Engineer: The target is the SAM domain of mouse Ephrin type-A receptor 8: NGDLTVGDWLDSIRMGRYRDHFAAGGYSSLGMVLRMNAQDVRALGITLMGHQKKILGSIQTMRAQ

The starting nanobody, numbered sequentially, is: DVQLVESGGGLVQPGGSLRLSCAASGFTISNADTGWFRQAPGKEREFIGAIRGDGDGTYYEVSEKGRFTISRDNSKNTLYLQMNSLRPEDTAVYYCAAIPLDDDGIPKLYWGQGTLVTVSS

Predicted starting complex, target first:
Amino acid sequence: NGDLTVGDWLDSIRMGRYRDHFAAGGYSSLGMVLRMNAQDVRALGITLMGHQKKILGSIQTMRAQ
Amino acid sequence: DVQLVESGGGLVQPGGSLRLSCAASGFTISNADTGWFRQAPGKEREFIGAIRGDGDGTYYEVSEKGRFTISRDNSKNTLYLQMNSLRPEDTAVYYCAAIPLDDDGIPKLYWGQGTLVTVSS
Repeated sequence: NGDLTVGDWLDSIRMGRYRDHFAAGGYSSLGMVLRMNAQDVRALGITLMGHQKKILGSIQTMRAQ
Repeated sequence: DVQLVESGGGLVQPGGSLRLSCAASGFTISNADTGWFRQAPGKEREFIGAIRGDGDGTYYEVSEKGRFTISRDNSKNTLYLQMNSLRPEDTAVYYCAAIPLDDDGIPKLYWGQGTLVTVSS
């Protein structure tokens, strides 16, 4: 099938360094990721504002499709 | 200061069982996202499973379903990984990790030092 993993998505936006953060937080599918808000991203220990914005922006783009 | 200390690793025969412990200090384990990872020689670290701090349940990597169980003992502030039906390919250093959620500070991912599991073939 064509399912994109959370890790593959993170690599595609050069945020692969956060793969373990998403895993430890229980975000095991893109469906779960698509429902995240800014508070959820911050709660994973992603502290750099630029990284938060890149992740959230990508989520917003994926939702619009 | 947050600390995670793994223990319980060692030599085990194929088909055997092993229980790993991760003693947490500096935070309340029931108020943290916690999980287990492993890294085999020459390979990237891989996710095994996690327990969310908000009580949403336990998440496992699909390939490990049925052999590994993650649990917590809040009275001991300790996370466990029960491993059954062990295979030589389970040989790895096993790490616990945590994202404490119990203060107003910015959450951070913490790692233990790891404990080695060797499954002899």

Analyst: All structures and binding effects here are computed predictions rather than measurements.

Engineer: The first candidate is R52K/P107I. In the binder, R52 of CDR2 hydrogen-bonds to the backbone of target G25, and P107 of CDR3 rests against target A43. What happens?

Analyst: The pair is predicted to impair binding. It yields no reliable bound structure, so the new contacts are unknown, and neither mutation can be blamed alone.

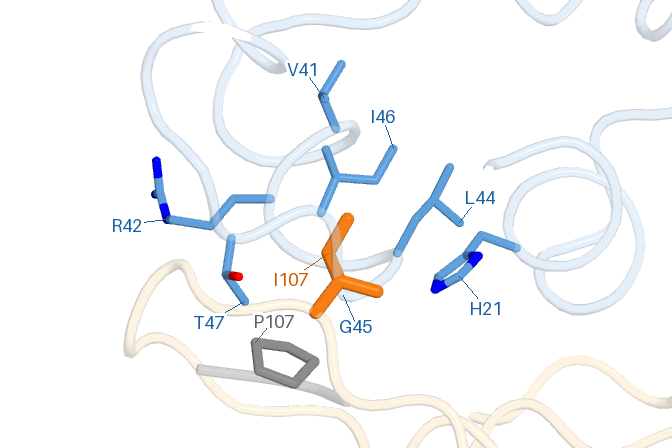
P107I overlaid on the parent pose near target R42 and L44, with the old side chain gray, the new one orange and target residues blue. Throughout, dashed lines are the polar contacts of just the one model drawn; the text counts only contacts that most of the models share.

Engineer: What about P107Q alone, changing that contact with target A43?

Analyst: Predicted binding is impaired, and the glutamine cannot be placed with confidence. Proline's compact, rigid ring may help hold CDR3 against the target helix.

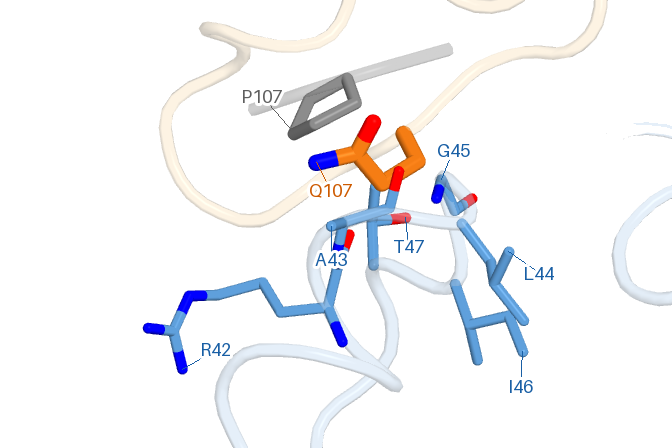
P107Q overlaid on the parent pose beside target R42, A43 and L44.

Engineer: T34Q changes a CDR1 threonine that only grazes target A24. Does it matter?

Analyst: Binding is predicted to stay about the same, and threonine is kept. The pose is uncertain, but such a marginal contact may contribute little.

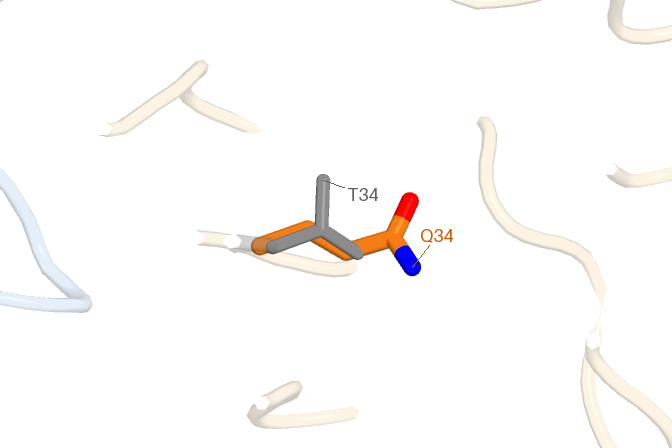
T34Q, with no target residue near enough to draw.

Engineer: Next is Y59T/I99H. Y59 in CDR2 lies against target G26 and M32, and I99 in CDR3 meets target L44.

Analyst: Together they are predicted to impair binding, and no dependable pose emerges. Losing the tyrosine ring or putting a polar group beside the target's leucine could each be responsible.

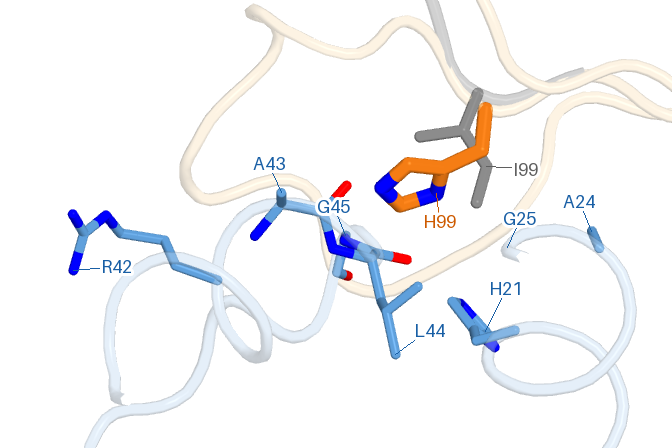
I99H overlaid on the parent pose near target A24 and L44.

Engineer: And Y59V alone, replacing the ring on target G26 and M32?

Analyst: That is also predicted to impair binding. Valine's contacts are unresolved, but this parent sequence may rely on the larger surface of tyrosine.

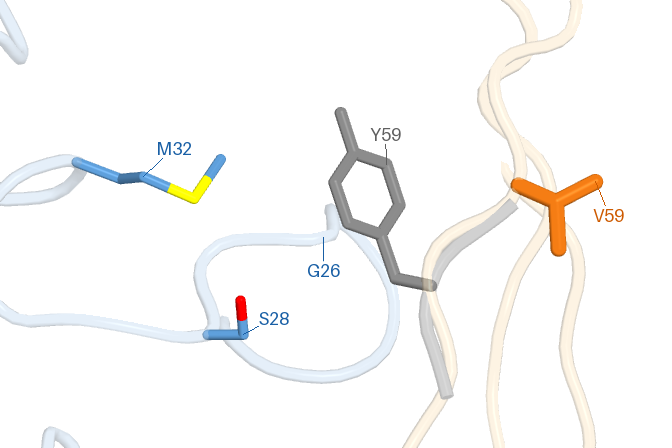
Y59V overlaid on the parent pose near target G26, S28 and M32.

Engineer: I99F puts an aromatic ring where isoleucine touches target L44. How does it fare?

Analyst: The prediction is impaired binding, with no trustworthy pose. Hydrophobicity alone seems insufficient, and the ring may be too bulky for this spot.

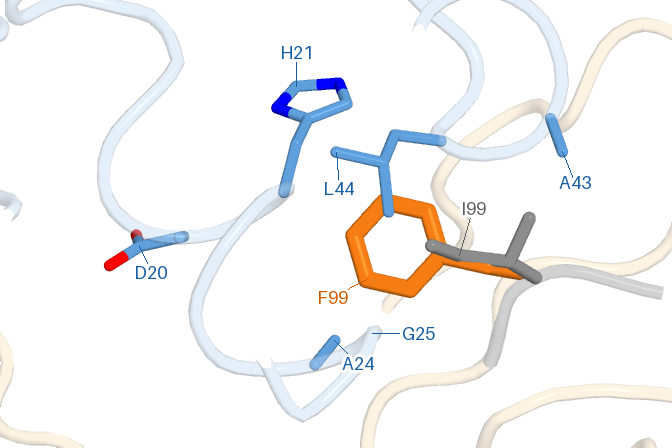
I99F overlaid on the parent pose among target H21, A24 and L44.

Engineer: N31D/I99N changes a CDR1 residue with no stable target contact, along with the same isoleucine on target L44.

Analyst: This candidate is predicted to impair binding, and its pose is unclear. Polar asparagine would be a poor partner for leucine, though the added charge at binder position 31 could also contribute.

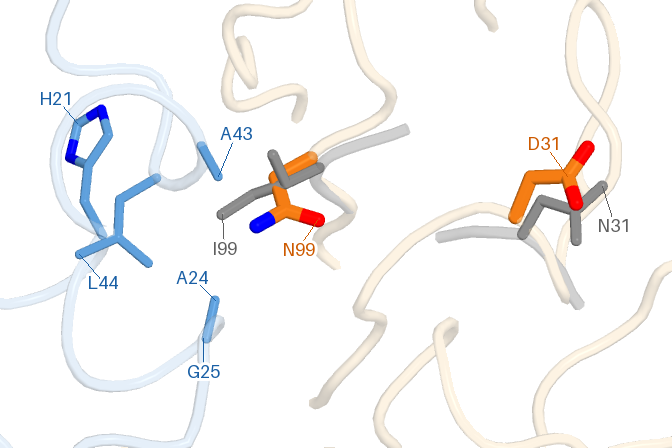
N31D/I99N overlaid on the parent pose, with target A24, G25 and L44.

Engineer: What does R52T do, given the arginine's hydrogen bond to target G25?

Analyst: It impairs predicted binding. There is no reliable structure to inspect, but threonine is probably too short to reach that backbone.

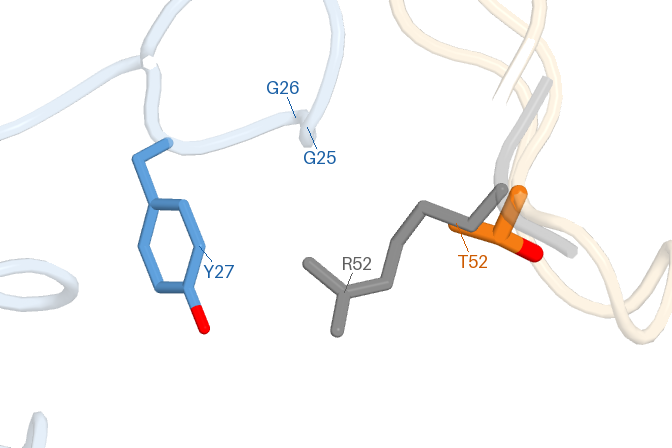
R52T overlaid on the parent pose beside target G25, G26 and Y27.

Engineer: D33S replaces a CDR1 aspartate that sits against target G25. What follows?

Analyst: It is predicted to improve binding greatly, and this becomes the parent sequence. Serine still touches G25, while binder R52 gains contacts with target G26 and M32, and binder I99 with target A24. Burying a charge against glycine is costly, so a small neutral residue may let the neighboring loops settle closer.

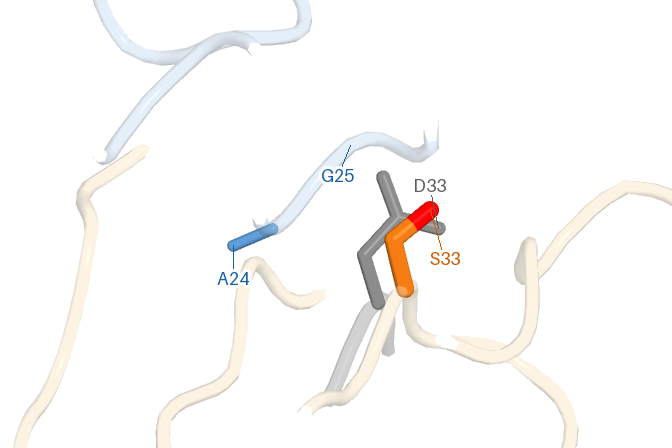
D33S beside target A24 and G25.

Engineer: With S33 in place, what does P107Q do to the proline's contact with target A43?

Analyst: A large impairment of binding is predicted. Glutamine only skims target R42, A43 and G45 through T47. Binder R52 also loses target M32, and binder I99 loses target A24, suggesting that proline supports the fit well beyond its own contact.

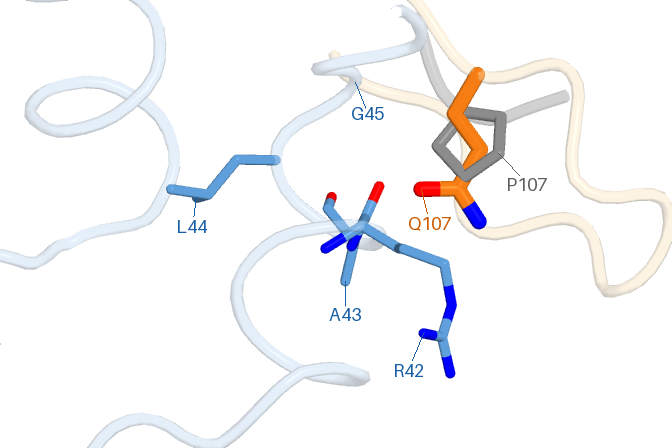
P107Q beside target R42, A43, L44 and G45.

Engineer: Consider R52K/I99T. Binder R52 now bonds to target G25 and touches G26, Y27 and M32, while binder I99 spans target A24 and L44.

Analyst: Predicted binding is severely impaired, with no credible pose. Lysine lacks arginine's flat, hydrogen-bonding head, and threonine offers less nonpolar surface than isoleucine. Either loss could explain it.

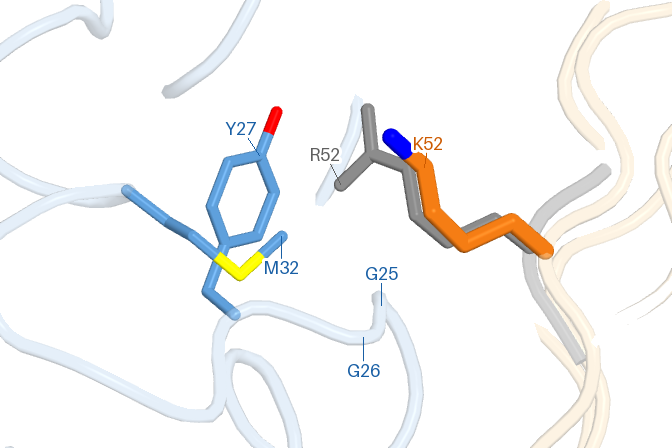
R52K overlaid on the parent pose near target G25, G26, Y27 and M32.

Engineer: Y59S shortens the tyrosine, which now lies against target S28 and M32. What is the effect?

Analyst: It is predicted to impair binding. Serine makes no lasting target contact, probably because it is too small and polar to cover this patch.

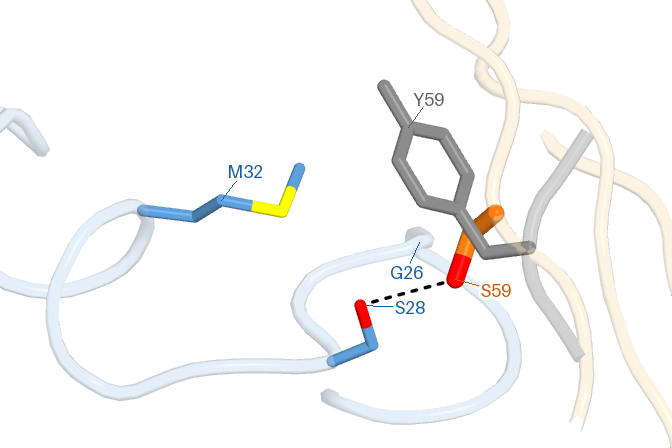
Y59S near target G26, S28 and M32.

Engineer: I99L moves the branch point of the side chain touching target A24 and L44.

Analyst: That is predicted to improve binding, so L99 joins the parent sequence. Leucine keeps both partners, and binder Y59 picks up target G26. Given the phenylalanine result, the site seems to favor a medium-sized aliphatic residue, with leucine's shape fitting better than isoleucine's.

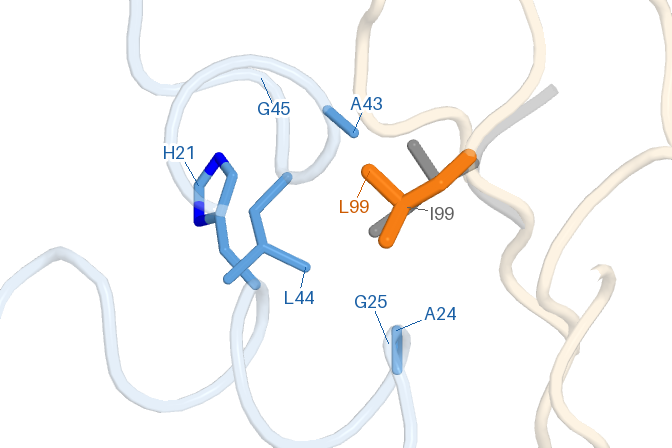
I99L among target H21, A24, A43 and L44.

Engineer: How about T34M/D104L? Binder T34 brushes target A24, and D104 in CDR3 has no consistent target partner.

Analyst: Predicted binding is essentially unchanged, so neither is kept. M34 still only brushes A24, L104 finds no steady partner, and binder Y59 loses target G26. The added hydrophobic surface apparently goes unused.

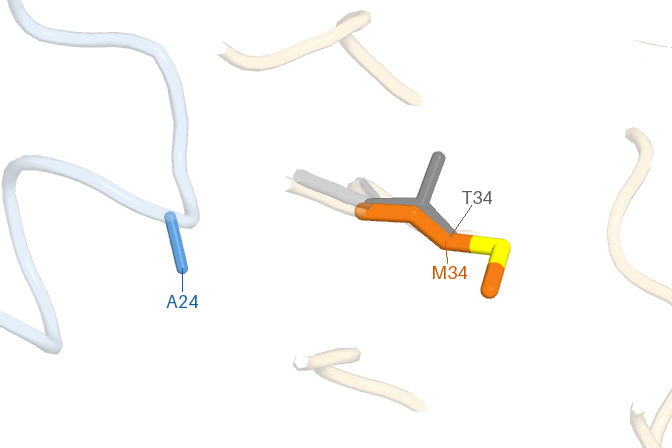
T34M near target A24.

Engineer: S30I/T34M pairs that mutation near target A24 with one at a CDR1 serine that makes no regular target contact.

Analyst: Again binding is predicted to hold level, and the parent sequence stays. I30 does not engage, M34 remains marginal, and binder Y59 loses target G26. Both positions seem peripheral.

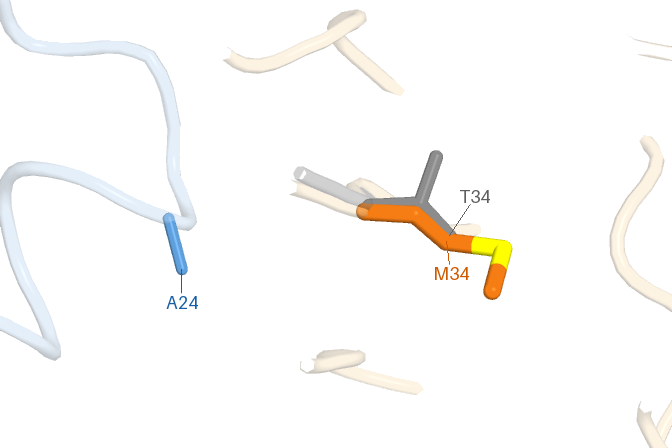
T34M alongside target A24.

Engineer: And T34M by itself, at that faint contact with target A24?

Analyst: No real change in binding is predicted, and it is not adopted. Methionine touches A24 just as lightly. Binder R52 loses target Y27 and binder Y59 loses target G26, so those contacts appear dispensable.

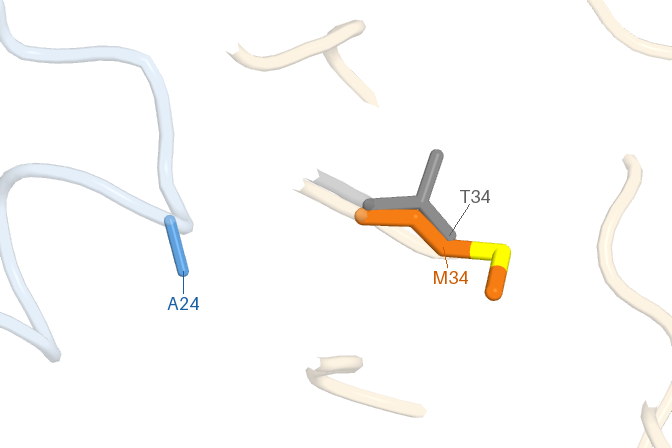
T34M with target A24.

Engineer: G53A adds a methyl group to a CDR2 glycine with no persistent target contact. Any effect?

Analyst: It leaves predicted binding about where it was, and glycine stays. Alanine does not engage the target either, so the methyl seems merely tolerated.

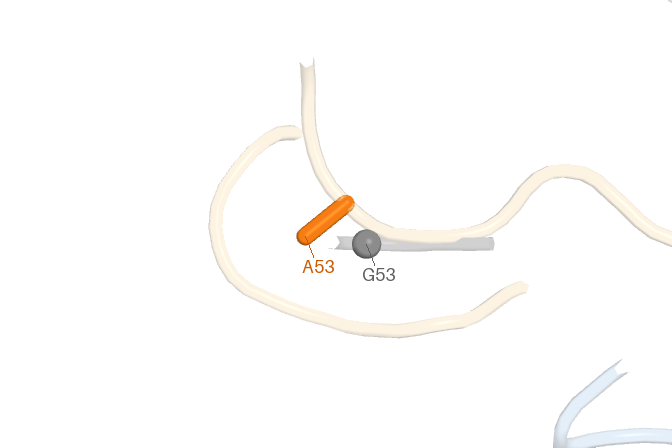
G53A, with no target residue within drawing range.

Engineer: T34M/P100A changes the threonine grazing target A24 and a CDR3 proline that has no steady hold on the target.

Analyst: The pair is predicted to improve binding, and both enter the parent sequence. The contacts do not explain why: M34 still grazes A24, A100 has no steady partner, and binder R52, Y59 and L99 lose target Y27, G26 and A24, respectively. Since T34M alone is neutral, P100A appears to make the difference, alone or with methionine, perhaps by freeing the backbone next to L99.

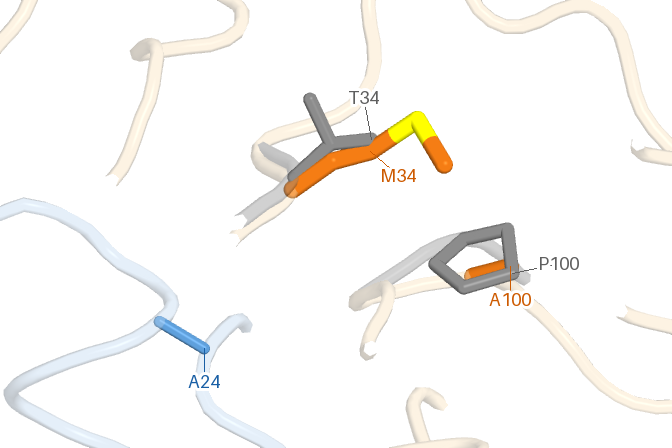
T34M/P100A, shown with target A24.

Engineer: On this parent sequence, what does Y59V do? The tyrosine touches target S28 and M32.

Analyst: Binding is predicted to be about the same, and tyrosine is retained. Valine contacts target G26 and S28, while binder R52 loses G26. The same mutation impairs predicted binding in the starting design, so the intervening mutations may have reduced reliance on the ring.

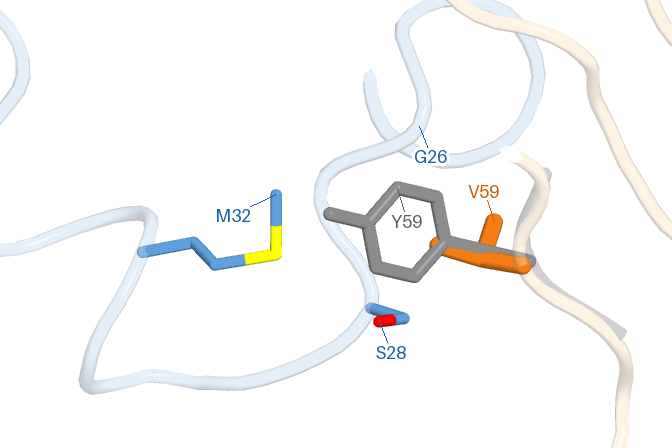
Y59V beside target G26, S28 and M32.

Engineer: Which design is best overall?

Analyst: The one carrying D33S/T34M/I99L/P100A, which has a confidently modelled interface and is predicted to improve binding greatly over the start: DVQLVESGGGLVQPGGSLRLSCAASGFTISNASMGWFRQAPGKEREFIGAIRGDGDGTYYEVSEKGRFTISRDNSKNTLYLQMNSLRPEDTAVYYCAALALDDDGIPKLYWGQGTLVTVSS

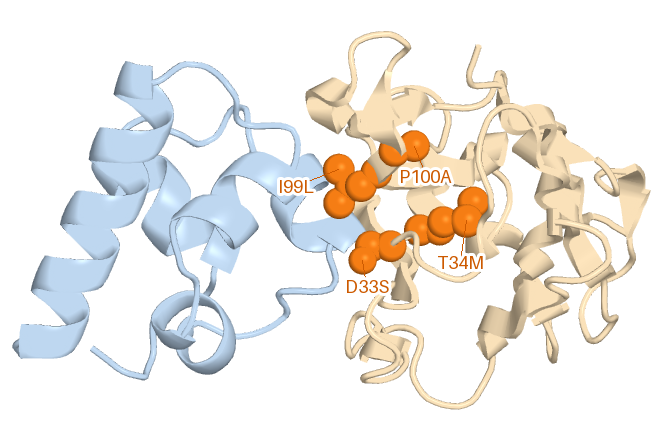
The final complex, with the target pale blue, the binder pale orange and the side chains of D33S/T34M/I99L/P100A as orange spheres.

Engineer: What does this target want from a binder?

Analyst: The predictions favor a close fit around target A23 through G26, where the side chains are tiny or absent and the backbone is accessible. On the binder, that means small, neutral serine at 33 against target G25, and arginine at 52 to hydrogen-bond to that residue's backbone. In CDR3 they favor leucine at 99 against target L44, proline at 107 against target R42 and A43, and alanine over proline at 100, at least alongside M34. Binder position 59 seems to need enough bulk to reach the target near S28, which tyrosine supplies, as does valine in the final background.

The rest of the modelled interface is not tested by mutation. Binder R45 forms a salt bridge with target D20, while binder F37, F47, A50, L109 and W111 together cover target D20, H21, A23 and A24.

The predictions argue against aspartate at binder position 33, threonine at 52, serine at 59, phenylalanine at 99 and glutamine at 107. Lysine at 52, isoleucine at 107 and polar residues at 99 also look unfavorable, though they appear only in paired mutations. Extra hydrophobic bulk at 30, 34 or 104 shows no predicted benefit of its own.